# Fitting a nanobody to a DUF4258 protein

The surface covered by this nanobody combined part of a helix, several strands and the loops around them, with a mix of charged and nonpolar side chains. It belonged to the target, a DUF4258 domain-containing protein from Actinomycetes. All structures and binding outcomes here were predicted by computer rather than measured.

Target sequence: MRIRVTRSARKYRIGNGHIIAALVSADAPIIDGDARTYVGVDDRGVALEIVVVPDDRRPGGWAVIHAMPTSYRIRSVGGEHREG

Starting nanobody: QVQLQESGGGLVQAGGSLRLSCAASGRTDSLKVMGWFRQAPGKEREFVAAIRLSSGSTYDADSVKGRFAISRDNAKNTVYLQMNSLKPEDTAVYYCAASDNKYFVDRPDFYDYWGQGTQVTVSS

Numbering runs sequentially along each chain, not by an antibody scheme. Each trial changed the current lead, meaning the best binder so far. Changed positions lay in the binder's third binding loop, CDR3, unless noted.

## Trial 1: positions 100 and 109

With D to E at position 100 and D to S at position 109, the modelled interface improved. Binder E100 kept the salt bridge to target R7. Binder D109 had rested against target H66 and M68, near the similarly negative E49, whereas serine made a backbone hydrogen bond to target K11. Relief of repulsion plausibly outweighed lost contacts with target G84, though neither change was tested alone. Both were carried forward.

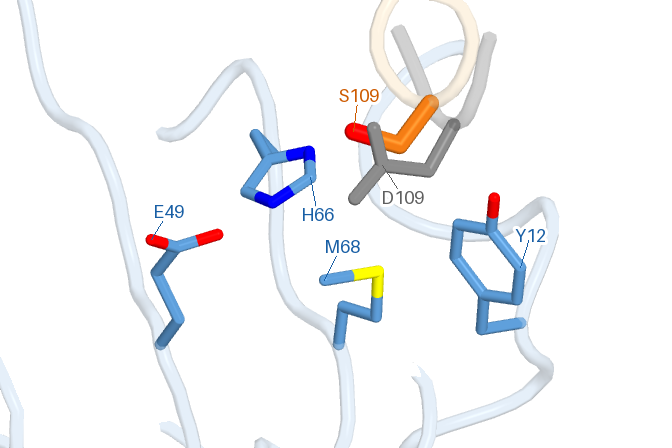
D to S at position 109, with the old side chain gray, the new one orange, and target Y12, E49, H66 and M68 blue. Only one of the repeated predictions is pictured each time, with dashes for its possible hydrogen bonds; the text follows the consensus of the predictions, so the two can differ.

## Trial 2: positions 109 and 113

The modelled interface deteriorated after S to G at position 109 and Y to D at position 113. Glycine kept the backbone bond to target K11, and aspartate formed a salt bridge with target R7, which tyrosine had only grazed. These contacts did not explain the setback, although the binder shifted. The current lead stayed.

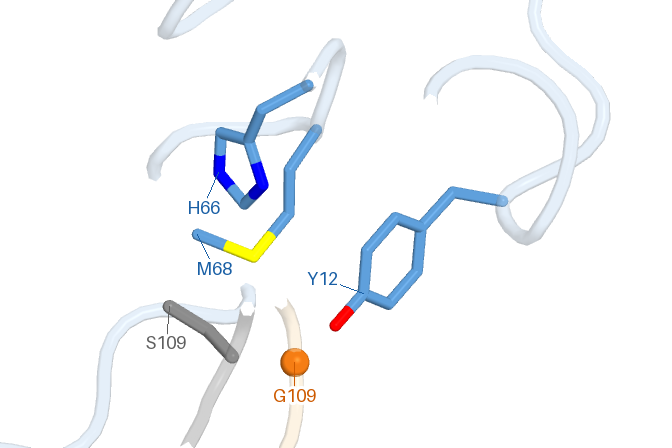
S to G at position 109, with target Y12, H66 and M68.

## Trial 3: positions 30 and 110

S to R at position 30, in CDR1, came with F to Q at position 110, and the modelled interface deteriorated sharply. Binder S30 had only brushed target R7, but F110 had nestled against target V51, I65 and H66. The discarded variant could not be placed reliably, possibly because polar glutamine suited that largely nonpolar patch poorly.

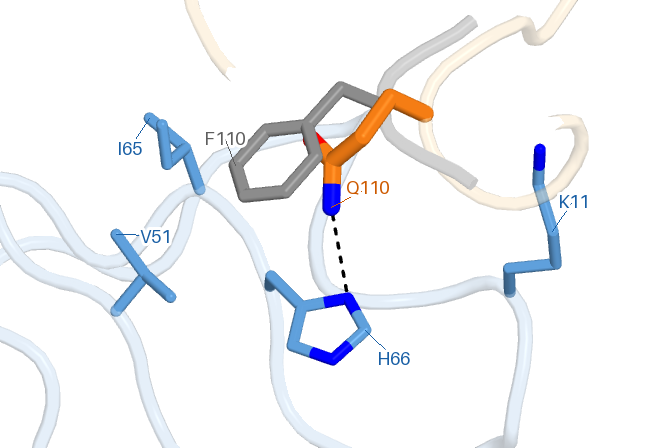
F to Q at position 110, with target K11, V51, I65 and H66.

## Trial 4: position 110

On its own, F to V at position 110 made the modelled interface deteriorate severely. No dependable binding arrangement emerged. Valine is hydrophobic too, but was probably too small to span target V51, I65 and H66 as the ring had. Phenylalanine stayed.

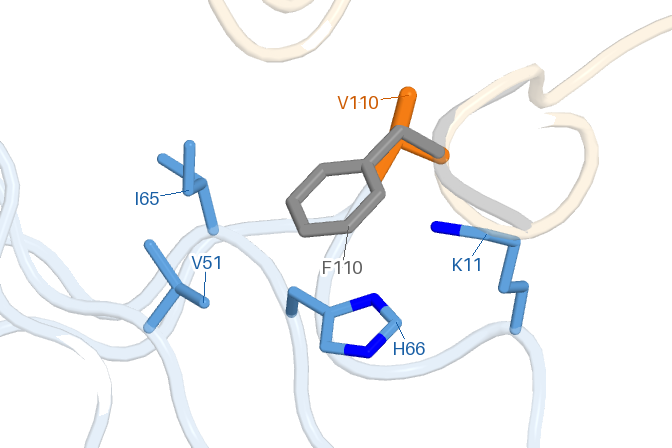
F to V at position 110, overlaid on the earlier pose, with target K11, V51, I65 and H66.

## Trial 5: positions 100 and 112

After E to P at position 100 and D to V at position 112, the modelled interface deteriorated. Proline gave up the salt bridge to target R7. Valine still touched target S8 but lost aspartate's hydrogen bond to it and salt bridge to target K11. The binder shifted, and new backbone bonds to K11 apparently did not compensate. Neither change was kept.

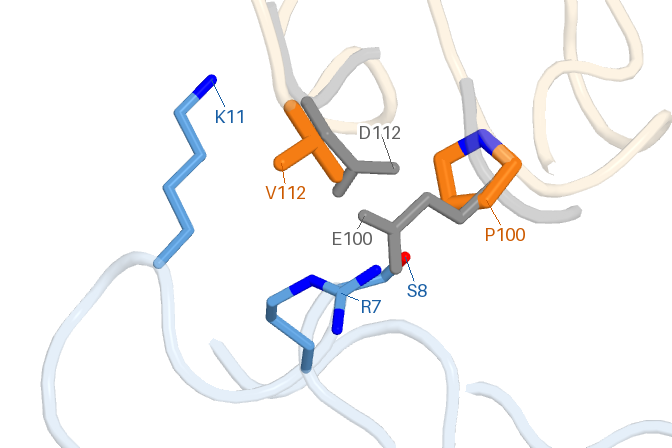
E to P at position 100 and D to V at position 112, with target R7, S8 and K11.

## Trial 6: positions 103 and 111

Y to V at position 103 and Y to K at position 111 brought a large deterioration in the modelled interface. Binder Y103 had hydrogen-bonded to target D34 and lain against A35, V53 and I65, while binder Y111 hardly reached target K11. Losing the broad contact at 103 seemed the likelier cause, but the rejected variant gave no trustworthy pose to inspect.

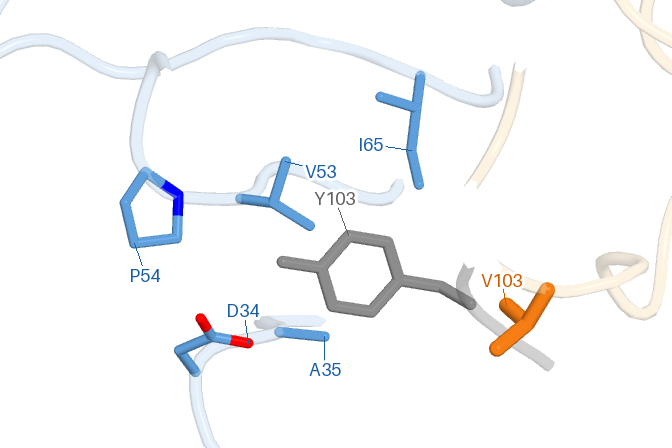
Y to V at position 103, overlaid on the earlier pose, with target D34, A35, V53 and I65.

## Trial 7: positions 100 and 113

The modelled interface deteriorated with E to G at position 100 and Y to G at position 113. Target R7 lost both its salt bridge to the glutamate and its faint contact with the tyrosine. The glycines may also have loosened the loop. Both were dropped.

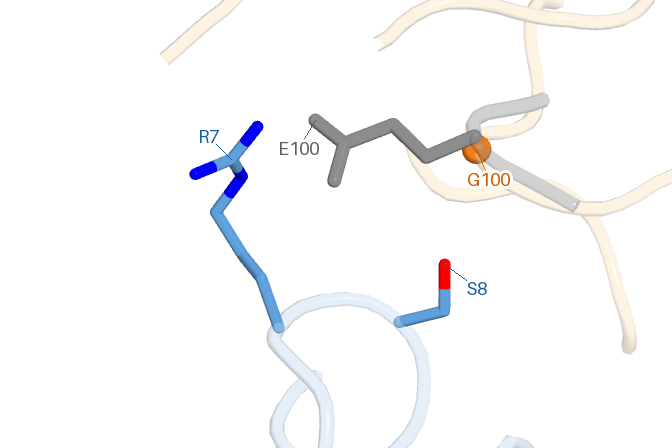
E to G at position 100, with target R7 and S8.

## Trial 8: position 112

D to L at position 112 improved the modelled interface greatly. Aspartate had hydrogen-bonded to target S8 and paired with K11, whereas leucine lay against target R7 and K11. Arginine and lysine carry their charges on long hydrocarbon stems, which probably offered leucine a nonpolar resting place.

The loop's other contacts adjusted too. Binder P108 and Y111 took over backbone bonding to target K11 from S109, which now leaned on target Y12. This variant became the current lead.

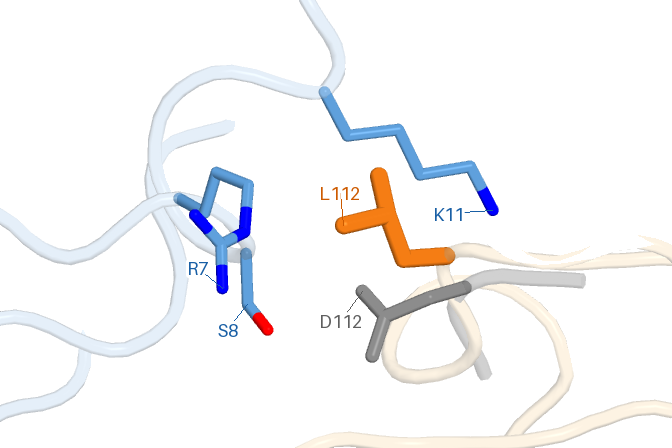
D to L at position 112, with target R7, S8 and K11.

## Trial 9: positions 32 and 113

When K to R at position 32, in CDR1, accompanied Y to M at position 113, the modelled interface deteriorated. Despite its matching charge, arginine did not keep lysine's salt bridge to target D56. Methionine lost tyrosine's light touch on target R7, and binder framework residue E44 left target I74. The current lead was retained.

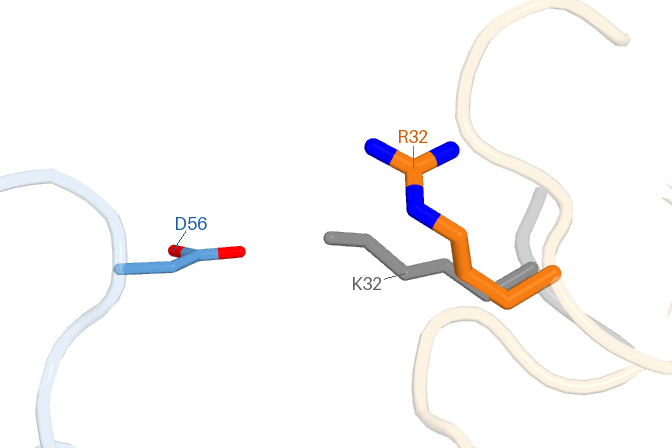
K to R at position 32, with target D56.

## Trial 10: positions 52 and 106

R to E at position 52, in CDR2, and D to E at position 106 together improved the modelled interface. Neither position held a steady target contact before or after, so the benefit was presumably indirect. Elsewhere, binder E44 gained contact with target H81, and binder F104 with target V51. Both changes joined the current lead.

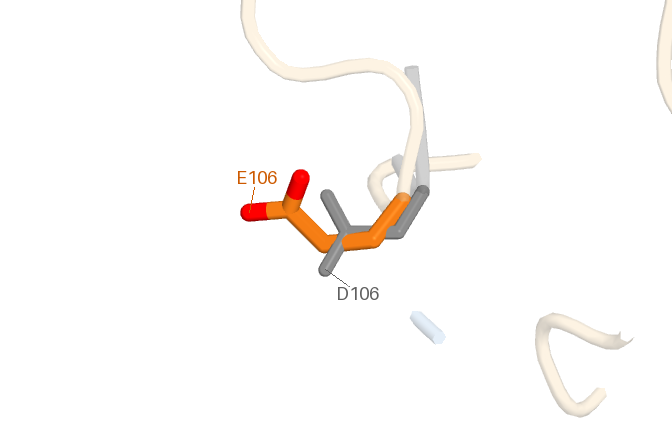
D to E at position 106, with no target residue near enough to draw.

## Trial 11: positions 32 and 103

Following K to R at position 32 and Y to F at position 103, the modelled interface deteriorated. Phenylalanine preserved the ring's packing but lacked the hydroxyl that had bonded to target D34. Arginine again failed to form the salt bridge to target D56. Either loss could have been responsible, and the pair was set aside.

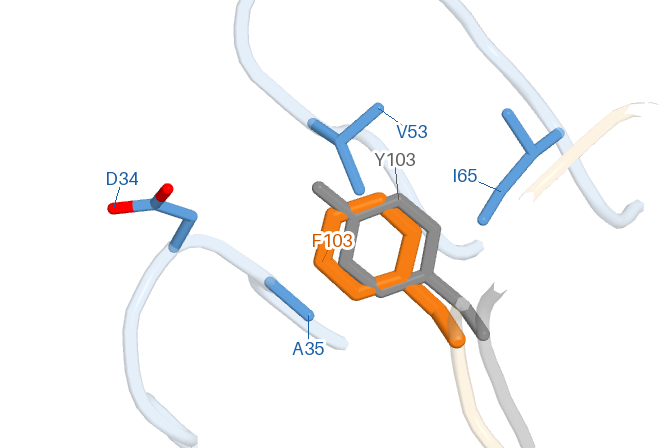
Y to F at position 103, with target D34, A35, V53 and I65.

## Trial 12: positions 109 and 113

The modelled interface deteriorated markedly with S to V at position 109 and Y to R at position 113. Serine had touched target Y12 and hydrogen-bonded to E83. Valine, which has no hydroxyl, met target H66 instead, while arginine found no lasting partner. The binder moved and its Y103 lost the bond to target D34, suggesting a disturbance along the loop. Neither change survived.

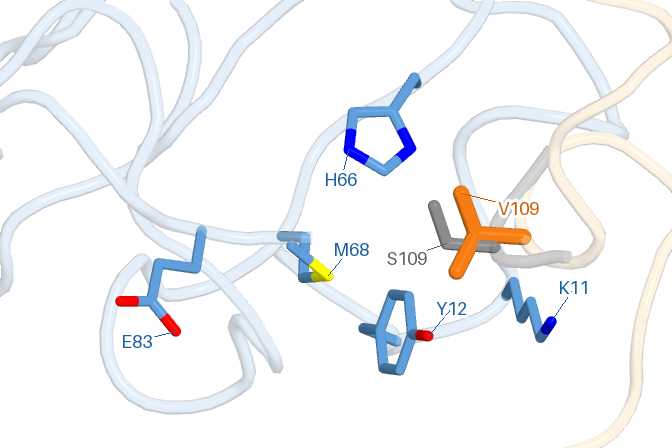
S to V at position 109, with target K11, Y12, H66, M68 and E83.

## Trial 13: positions 108 and 111

Combining P to R at position 108 with Y to R at position 111 made the modelled interface deteriorate steeply. Both original residues had made backbone bonds to target K11, and the variant had no reliable placement. Added positive charge near that lysine, or the loss of proline's rigidity, may have been to blame. The current lead stood.

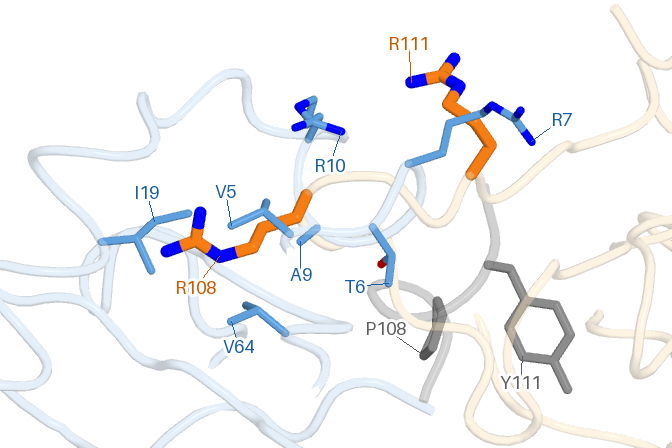
P to R at position 108 and Y to R at position 111, overlaid on the earlier pose, with target residues including T6, R7 and R10.

## Trial 14: positions 110 and 112

With F to L at position 110 and L to Y at position 112, the modelled interface deteriorated greatly. Leucine at 110 reached target I65 and H66 but no longer V51. Tyrosine kept contact with target R7 and K11 and added S8, yet binder Y103 lost its bond to target D34 and its contact with A35. A smaller residue near a bulkier one may have unsettled the loop. Both were discarded.

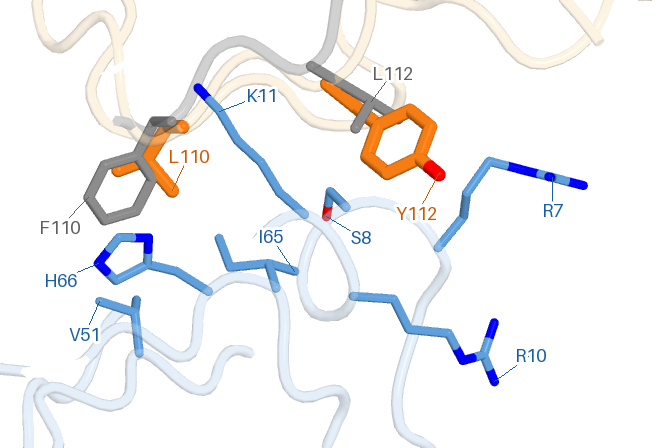
F to L at position 110 and L to Y at position 112, with target R7, S8, K11, V51, I65 and H66.

## Trial 15: positions 100 and 109

E to D at position 100 and S to N at position 109 caused the modelled interface to deteriorate sharply. The shorter acid traded the salt bridge with target R7 for a hydrogen bond to S8. Asparagine left target E83 for K11, Y12 and M68. The binder shifted, and its P108 and Y111 lost their backbone bonds to target K11, so the new contacts seemingly displaced a better arrangement. Neither change was adopted.

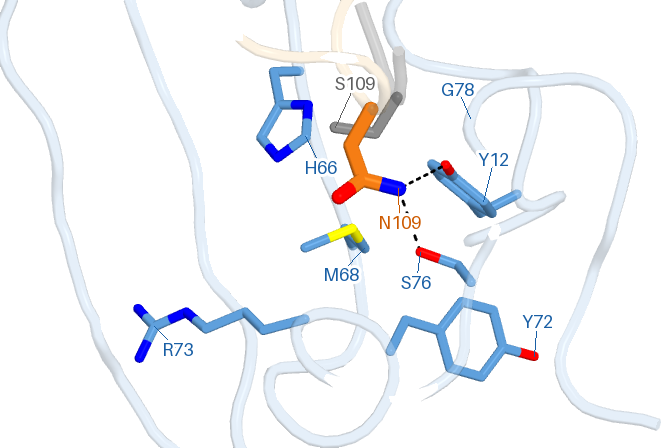
S to N at position 109, with target residues including Y12, H66 and M68.

## Trial 16: positions 108 and 110

The modelled interface deteriorated after P to A at position 108 and F to L at position 110. Alanine only skimmed target K11 and E83, which proline had engaged. Leucine again missed target V51, and binder Y103 again lost its bond to target D34, hinting that the ring at 110 helped position it. The current lead remained.

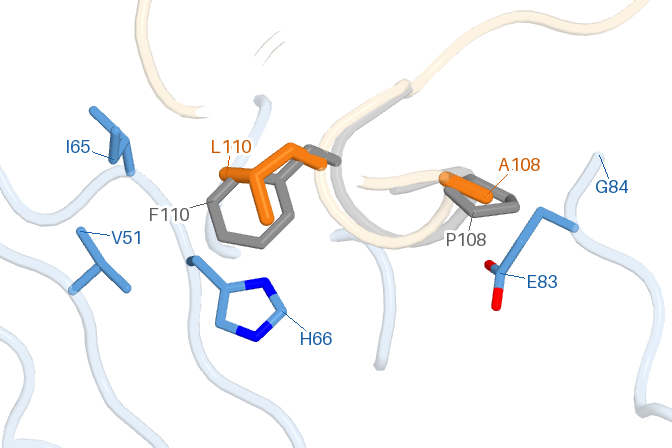
P to A at position 108 and F to L at position 110, with target V51, I65, H66 and E83.

## Trial 17: positions 110 and 111

F to W at position 110 was paired with Y to H at position 111, and the modelled interface deteriorated severely. Tryptophan may have been too bulky for phenylalanine's place against target V51, I65 and H66, or histidine may have upset the backbone bond to target K11. With no credible pose, the cause stayed uncertain. Both changes were rejected.

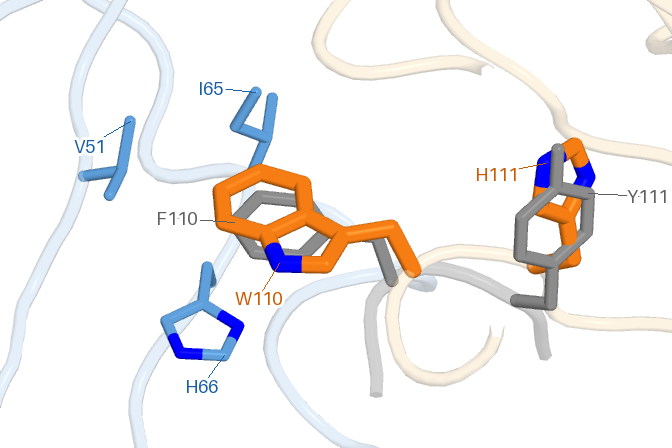
F to W at position 110 and Y to H at position 111, with target V51, I65 and H66.

## The final design

The best design came from trial 10, and its confidently modelled interface was greatly improved over the start. It carried R to E at position 52, D to E at positions 100 and 106, D to S at position 109 and D to L at position 112.

Final nanobody: QVQLQESGGGLVQAGGSLRLSCAASGRTDSLKVMGWFRQAPGKEREFVAAIELSSGSTYDADSVKGRFAISRDNAKNTVYLQMNSLKPEDTAVYYCAASENKYFVERPSFYLYWGQGTQVTVSS

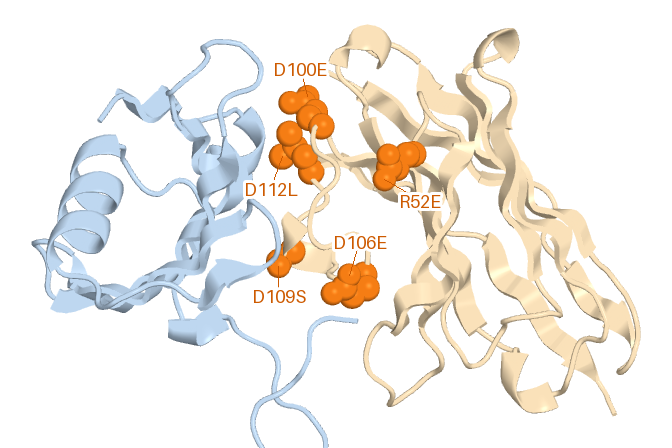
The final complex, with the target pale blue, the binder pale orange and side chains that differ from the start as orange spheres.

## What this target wants from a binder

The predictions favored an interface carried by CDR3, with phenylalanine at 110 against target V51, I65 and H66, and tyrosine at 103 covering target A35, V53 and I65 while bonding to D34. Leucine at 112, alongside target R7 and K11, gave the clearest single gain, a reminder that charged residues can accept a nonpolar partner.

Around that core, the preferred designs had glutamate at 100 for target R7, lysine at 32 for target D56, and the unvaried arginine at 107 for target E49 and E83. Proline at 108 and tyrosine at 111 supplied backbone bonds to target K11, while a small, neutral serine at 109 met target Y12 and E83.

The predictions argued most directly against shrinking the ring at 110. Paired changes also cautioned against enlarging it, replacing the binder's Y103, giving up the salt bridges at 32 and 100, placing an acid near target E49, or adding arginines near target K11.